Designing an antibody Fv against a STAS/SEC14 domain protein

How does an antibody grip a surface made largely of loop? Our site, on a STAS/SEC14 domain-containing protein from Nonlabens, presents proline rings and exposed backbone beside a helix bearing both greasy and charged side chains. A binder has to cover the nonpolar parts while replacing the hydrogen bonds that the polar parts make with water.

The target: MQSVEQSPFYPSVQKELHFPFGKFYLFEKFVIAEVDEGVTFSWTHAKLVIEEATDFYDQTDGSNLIYITNRINKYDVKPVDWLKFFMHTFSLKGYAVVTDSRIGTQNAKLESLFMKSKFKTFQSLLDAVQWAAALHDELVKSS

The starting Fv: VH: QVQLVQSGAEVKKPGASVKVSCKAFGYTFTEFSIHWVRQAPGQGLEWVGWINPKIDRTNYAQKFQGRVTMTRDTSISTAYMELSRLRSDDTAVYYCARLIWYEPLYLIWGQGTMVTVSS VL: DIQMTQSPSSVSASVGDRVTIACRASESIYKELNWYQQRPGKAPQLLIYAAKKLQSGVPSRFSGSGSGTDFTLTINSLQPEDFATYYCQQDYTTTFTFGGGTKLEIK

In silico complex, binder last:
């Protein structure tokens, strides 16, 4: 699994958020998340990220935000917090999961049952990034 | 139309410095990194480094560490590469390039700047 | 850094010939390999991206294959305009590395 810092698009990152629970890379059209090994990712963590991302993107681009979670590390997500994510992510236009494992792909599909955003899984970070950029441009054009 | 336009050819003596400019057109300059690649006469392509124009972050190839400085002026959408302590084997065409990482993934190149280092 | 080894360094061929150029990465780059054509005095121009996909406007006599570490460019039925230098390039990492080039010369 390729990390954002090892990727060809890392040189174009617009802002990096470094928390004790992970790193979040803000690009012009999407966010890529890399949660740290062993974290139980919860609404408390997500809220911190959402606040910083909302501030960075401001009112012009925030409604078209696309979130990519690059699962290079093993971590848990609390199921009840997916309901809170779902209610808040109703403002997100896309959600992508990048994993290279059969088990990780199955887990992502279970998570998708709690979402109403456009959802897709990928085994390649580049494919997710290209999907997110295309989706962002499509949504902005149709608005 | 994405376009990169570079400064003109330069002739320098060994020990001098050169600063090549690269002006960007047709896109939001700060959204994408600028890479620098050189090609000595009759030789292959050699990556020099990149600059992130939004946050002013750089990364240089090991060979050029300590001799290259990449900067930018966001008010005029222009990136710069400065190479110091020039020697004859620095004679090359210097290209700036922008990575397109939508589909397809590839580089858009400037026209190149010939830098000649001679005694 | 990922090293790209390109072979042969040059090849002489005639119009109508079939030529195959090899490129090997020092570690897996998945499908993230491009092929460029460079004519003297010009910037490189993209032929093939993602190992196998032809760029718009590139003739179908060009094809790419491979994944992981081993890649090939094939030119079927060479034309006079195909005599140029060809480079492979990885864009899997933050630093781009190029093969040493293959100069294709008329016999």
């Amino acid at each position: 699994m390729q990390s954002v810092e090892q990727s060809p698009f890392y040189p174009s990152v617009q802002k990096e958020l470094h928390f004790p629970f992970g790193k979040f890379y803000l690009f012009e059209k999407f966010v890529i998340a890399e949660v740290d090994e062993g974290v139980t990712f919860s609404w408390t963590h997500a809220k911190l990220v959402i606040e910083e991302a909302t501030d960075f993107y401001d009112q012009t681009d925030g409604s078209n935000l696309i979130y990519i979670t690059n699962r290079i590390n093993k971590y848990d997500v609390k199921p009840v917090d997916w309901l809170k994510f779902f209610m808040h992510t109703f403002s997100l236009k896309g959600y992508a999961v990048v994993t290279d494992s059969r088990i990780g792909t199955q887990n992502a599909k279970l998570e998708s049952l709690f979402m109403k955003s456009k959802f897709k899984t990928f085994q390649s970070l580049l494919d997710a990034v290209q999907w997110a950029a295309a989706l962002h441009d499509e949504l902005v054009k149709s608005s | 139309q994405v376009q990169l336009v570079q400064s003109g050819a330069e002739v320098k003596k060994p020990g001098a410095s050169v600063k090549v400019s690269c002006k960007a057109f047709g896109y939001t300059f700060t959204e994408f990194s600028i890479h620098w690649v050189r090609q000595a006469p009759g030789q292959g392509l050699e990556w020099v480094g990149w600059i992130n124009p939004k946050i002013d972050r750089t990364n240089y190839a090991q060979k050029f560490q300590g001799r290259v400085t990449m900067t930018r002026d966001t008010s005029i959408s222009t990136a710069y590469m400065e190479l110091s302590r020039l020697r004859s084997d620095d004679t090359a065409v210097y290209y700036c390039a922008r990575l397109i990482w939508y589909e397809p993934l590839y580089l858009i190149w400037g026209q190149g700047t010939m830098v000649t280092v001679s005694s | 850094d990922i090293q790209m080894t390109q072979s042969p360094s040059s090849v002489s061929a005639s119009v109508g010939d079939r030529v195959t150029i090899a490129c090997r990465a020092s570690e897996s780059i998945y499908k993230e390999l491009n092929w460029y054509q460079q004519r003297p005095g010009k910037a490189p121009q993209l032929l093939i991206y993602a190992a196998k996909k032809l760029q718009s406007g590139v003739p179908s006599r060009f094809s790419g294959s491979g994944s992981g570490t081993d890649f090939t460019l094939t030119i079927n039925s060479l034309q006079p305009e195909d005599f140029a230098t060809y480079y492979c390039q990885q864009d899997y990492t933050t630093t781009f590395t190029f093969g040493g080039g293959t100069k294709l010369e008329i016999k």

Binder residues are labelled heavy or light, and numbering runs sequentially along each chain, not by an antibody scheme. All structures here are modelled, so every effect on binding is a prediction rather than a measurement.

1. We begin with heavy Trp50 to Glu and light Glu32 to Met. The tryptophan rests on target Pro11, the glutamate against target Leu126. Here the pair sharply lowers predicted binding, and the starting design remains the running best. No reliable bound arrangement emerges. Trading an aromatic face for a charge beside proline is plausibly costly, but we cannot separate the two substitutions.

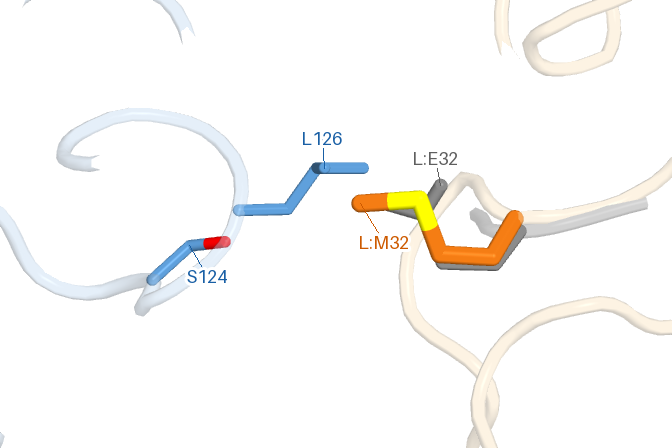
Light Glu32 to Met near target Ser124 and Leu126, with the old side chain gray, the new one orange and target residues blue. Dashes in these pictures mark polar contacts in a single prediction; a bond that most other predictions lack is treated as absent in the text.

2. Next come light Tyr30 to Leu and light Tyr92 to Phe. The first tyrosine grazes target Ser124; the second lies against target Gln2 and hydrogen-bonds to it through its own backbone. For this pair, predicted binding is lower, so we keep neither. Light Leu30 finds no lasting contact, while light Phe92 preserves both interactions. The contacts do not clearly explain the loss.

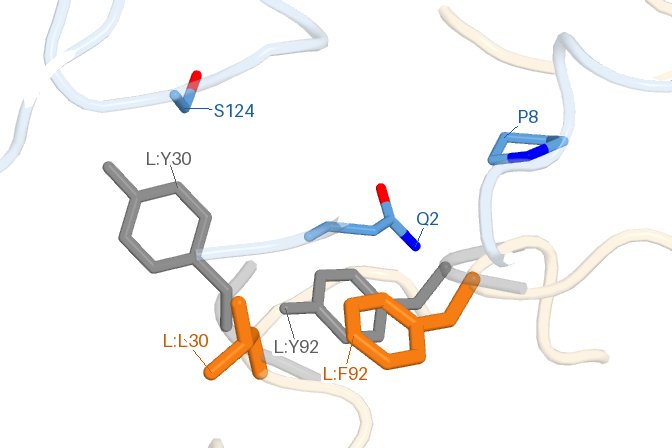
Light Tyr92 to Phe and light Tyr30 to Leu, with target Gln2, Pro8 and Ser124.

3. Now take heavy Asn52 to Asp and heavy Glu103 to Asp. The asparagine sits on target Pro11 and hydrogen-bonds to the backbone of target Pro11 and Val13; the glutamate only brushes target Gln130. The prediction: binding is greatly weakened relative to the running best. The complex is too uncertain to read. Aspartate lacks the amide's hydrogen-bond donor, which may matter against backbone carbonyls.

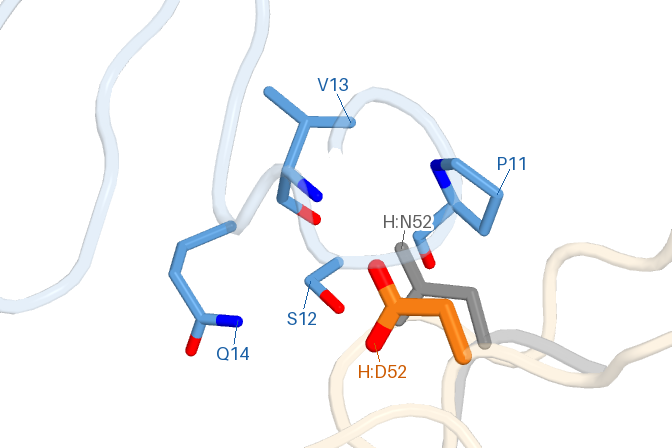
Heavy Asn52 to Asp, laid onto the earlier design's pose, beside target Pro11 through Gln14.

4. We try heavy Asn52 to Ile with light Glu32 to Val, changing the residues that meet the target's loop backbone and its Leu126, respectively. Here the substitutions lower computed binding steeply, leaving no dependable pose. An isoleucine side chain cannot hydrogen-bond, a likely cost, though the valine may contribute.

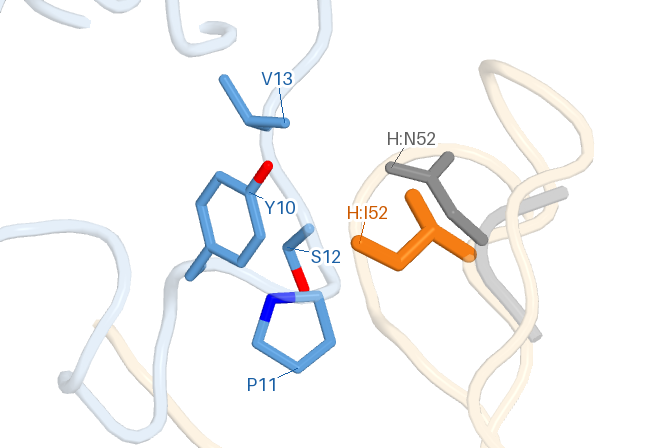
Heavy Asn52 to Ile, superimposed on the earlier design's pose, beside target Tyr10 through Val13.

5. This trial pairs heavy Leu99 to Tyr with light Tyr92 to Leu. The original residues touch target Pro8 and Gln2, respectively. For this combination, expected binding is far lower, and the Fv has no convincing placement. Crowding at the proline or loss of the ring beside the glutamine could be responsible.

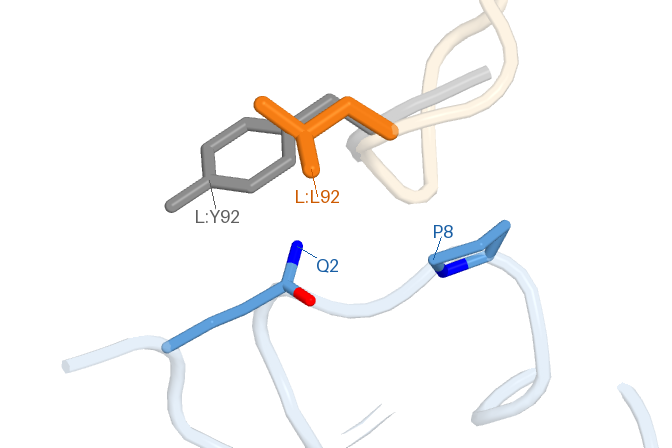
Light Tyr92 to Leu, with target Gln2 and Pro8.

6. Consider light Tyr30 to Leu with light Thr94 to Asn. The tyrosine skims target Ser124, and the threonine nestles against target Gln6, Tyr10 and Pro11. The prediction: binding is improved, and this pair becomes part of the running best. Light Asn94 still touches target Tyr10 and Pro11 and adds hydrogen bonds to the backbone of target Glu5 and Ser7. Elsewhere, heavy Trp50 gains contact with target Tyr10, and heavy Trp101 loses target Phe27. Since light Leu30 again has no steady partner, the amide's reach to exposed backbone is the likelier explanation, although it is not tested alone.

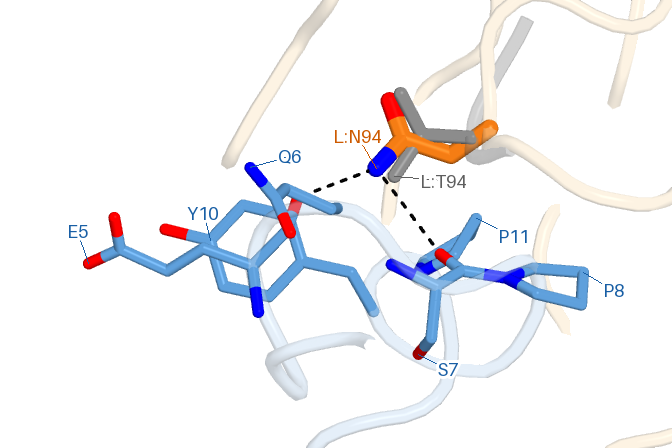
Light Thr94 to Asn among target Glu5, Gln6, Ser7, Pro8, Tyr10 and Pro11.

7. On that new background we make heavy Glu31 to Thr and heavy Ser33 to Tyr. The glutamate lies against the like-charged target Glu28, and the serine against target Pro11. Here the pair lowers predicted binding drastically and is set aside. With no trustworthy structure, we can only suspect that tyrosine is too large for the serine's space.

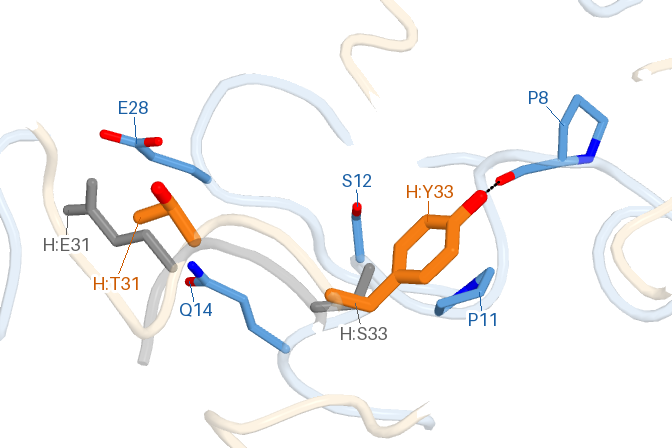
Heavy Ser33 to Tyr and heavy Glu31 to Thr, with target Pro11, Ser12, Gln14 and Glu28.

8. Next are heavy Ile55 to Val and light Tyr92 to Leu. The isoleucine just reaches target Val13 and Gln14, while the tyrosine covers target Gln2. For these substitutions, modelled binding is far lower. Heavy Val55 settles against target Gln14, and light Leu92 keeps its backbone hydrogen bond to target Gln2 but loses the packing. Target Tyr10 gains a bond from heavy Arg57 to its backbone and loses contact with heavy Trp50. Both trials containing light Leu92 fare badly, suggesting that the ring matters.

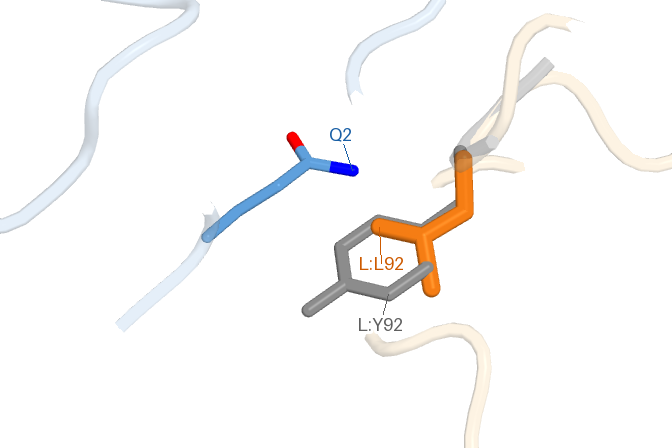
Light Tyr92 to Leu beside target Gln2.

9. We turn to heavy Asn52 to Trp and heavy Tyr102 to Trp. The asparagine bonds to the target's loop backbone, and the tyrosine leans on target Ala133. The prediction: binding is much weakened relative to the running best. No clear pose results. A bulky indole probably cannot reproduce the small amide's bonds, though either tryptophan could be at fault.

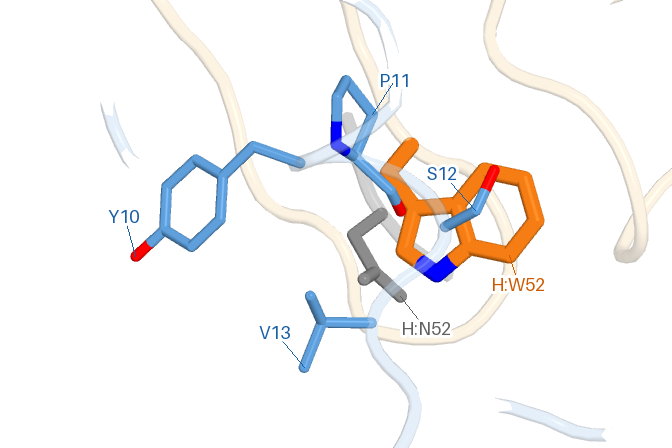
Heavy Asn52 to Trp, with target Tyr10 through Val13.

10. Now we make heavy Trp50 to Phe and light Thr93 to Ser. The tryptophan spans target Tyr10 and Pro11; the threonine lightly touches target Gln2 and Gln6 through Pro8. Here the pair greatly lowers expected binding. Light Ser93 keeps the same faint contacts, but heavy Phe50 reaches only target Pro11, and light Asn94 loses its bond to target Ser7. The smaller ring may cover too little, or the serine may loosen its own loop.

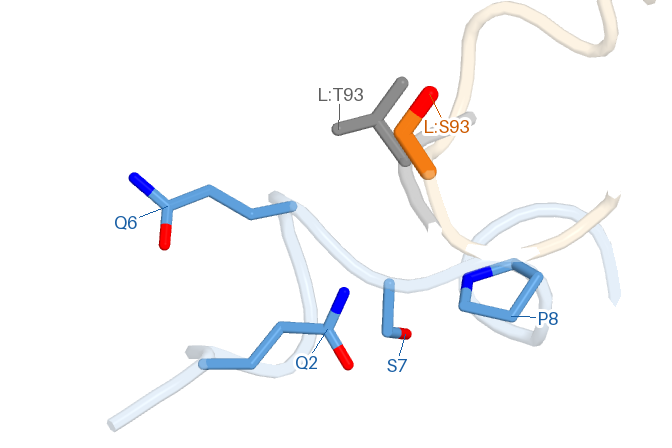
Light Thr93 to Ser, with target Gln2, Gln6, Ser7 and Pro8.

11. Take heavy Asn52 to Gln with heavy Lys54 to Phe. The asparagine holds the backbone of target Pro11 and Val13, and the lysine lies along target Gln14. For this pair, predicted binding is far lower, with no credible docking. Glutamine retains the amide but adds a carbon, so length may matter as well as chemistry, unless the phenylalanine is responsible.

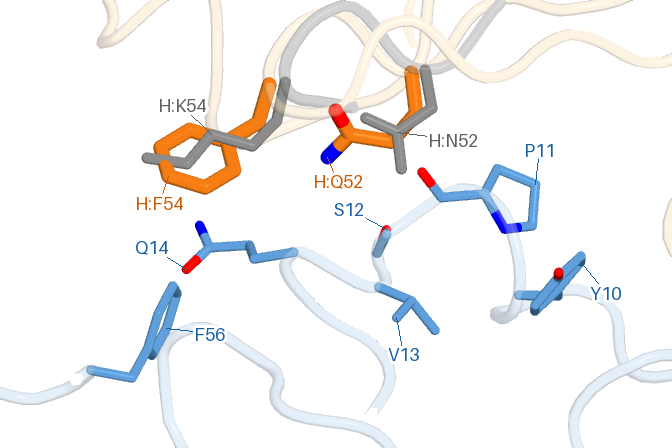
Heavy Asn52 to Gln and heavy Lys54 to Phe, with target Tyr10 through Gln14 and Phe56.

12. This trial combines heavy Asn52 to Leu and light Asn94 to His. Both asparagines touch target Pro11 and hydrogen-bond to target backbone. The prediction: binding is severely weakened relative to the running best. The new contacts cannot be assigned with confidence. Leucine has roughly the size of asparagine without its polarity, and histidine bonds with a different geometry, so both attachments may suffer.

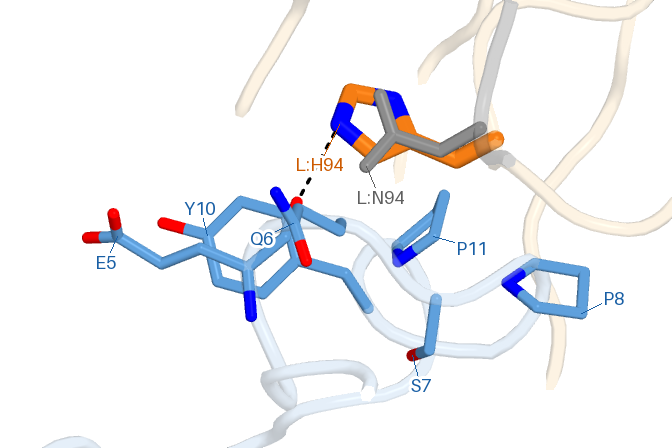
Light Asn94 to His, with target Glu5 through Pro8, Tyr10 and Pro11.

13. We try heavy Lys54 to Gln and heavy Ile55 to Leu. The lysine rests on target Gln14, and the isoleucine grazes target Val13 and Gln14. Here the pair keeps computed binding about steady, and the running best stands. Heavy Gln54 maintains its contact, while heavy Leu55 sits more firmly on both target residues. Extra packing here apparently buys little.

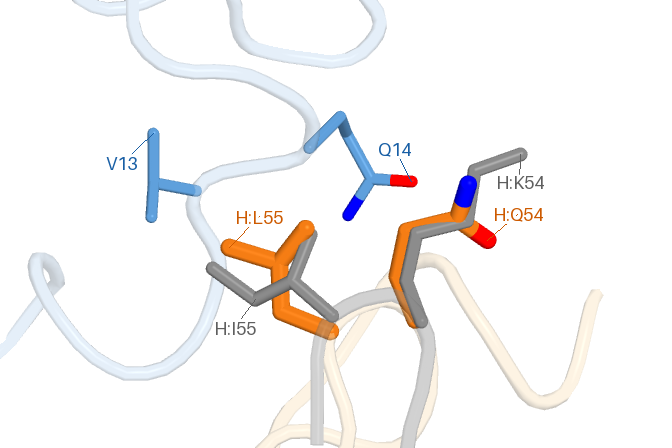
Heavy Ile55 to Leu and heavy Lys54 to Gln, with target Val13 and Gln14.

14. Consider heavy Glu31 to Ile and heavy Trp101 to Ala. The glutamate sits against target Glu28; the tryptophan contacts target Ser12, Lys29, Phe30, Val129 and Ala133. For this pair, predicted binding is higher, and we carry both forward. Heavy Ile31 still touches target Glu28, and its backbone now bonds to target Gln14. Heavy Ala101 merely brushes target Phe9, but neighbouring heavy Tyr102 now covers target Phe30 and Val129 as well as Ala133. Relief of charge repulsion and room for the tyrosine are both plausible reasons; this trial cannot separate them.

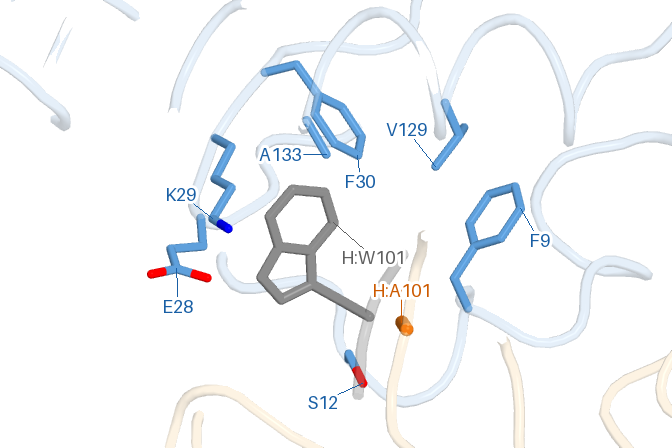
Heavy Trp101 to Ala, with target Phe9, Ser12, Lys29, Phe30, Val129 and Ala133.

15. Now come heavy Ser33 to Asn and heavy Tyr102 to Leu. The serine touches target Pro11, and the tyrosine covers target Phe30, Val129 and Ala133; their backbones bond to target Ser12 and Gln130, respectively. The prediction: binding is greatly weakened relative to the running best. There is no reliable pose, but asparagine may crowd the loop, as we suspected of tyrosine there, and leucine may cover the nonpolar patch poorly.

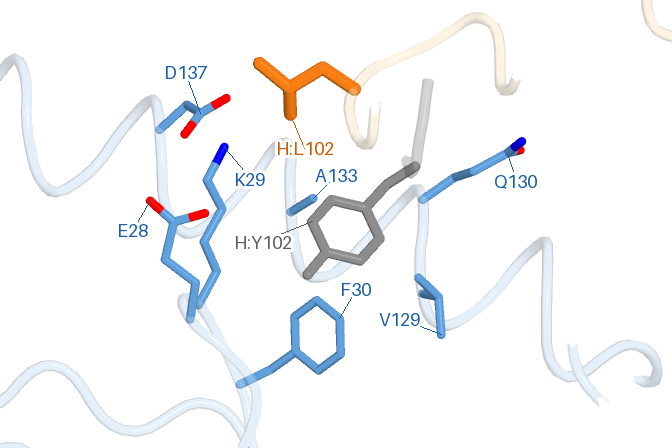
Heavy Tyr102 to Leu, laid onto the earlier design's pose, near target Phe30, Val129, Gln130 and Ala133.

The overall best is the design from trial 14, carrying light Tyr30 to Leu, light Thr94 to Asn, heavy Glu31 to Ile and heavy Trp101 to Ala. It is predicted to bind far better than the start, with a confidently modelled interface.

Its sequence: VH: QVQLVQSGAEVKKPGASVKVSCKAFGYTFTIFSIHWVRQAPGQGLEWVGWINPKIDRTNYAQKFQGRVTMTRDTSISTAYMELSRLRSDDTAVYYCARLIAYEPLYLIWGQGTMVTVSS VL: DIQMTQSPSSVSASVGDRVTIACRASESILKELNWYQQRPGKAPQLLIYAAKKLQSGVPSRFSGSGSGTDFTLTINSLQPEDFATYYCQQDYTNTFTFGGGTKLEIK

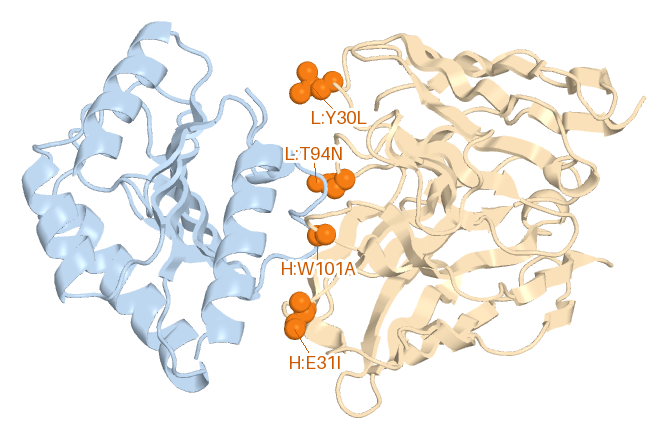
The whole final complex, with the target pale blue, the binder pale orange and side chains that differ from the start as orange spheres.

So what does this target want? The predictions favor short amides at heavy 52 and light 94, bonding to its exposed backbone, and a small serine at heavy 33. They favor aromatic cover: heavy Trp50 on target Tyr10 and Pro11, light Tyr92 on target Gln2, and heavy Tyr102 on target Phe30, Val129 and Ala133. Salt bridges from heavy Arg57 to target Glu16 and light Lys31 to target Asp127 persist, though neither is tested.

The predictions also favor an uncharged heavy 31 together with a small heavy 101, while heavy 54 and 55 tolerate glutamine and leucine. Because substitutions come in pairs, each preference remains an inference. With that caution, avoid replacing the backbone-binding asparagines, shrinking the aromatics at heavy 50, heavy 102 and light 92, adding bulk beside target Pro11, or facing target Glu28 with another acid.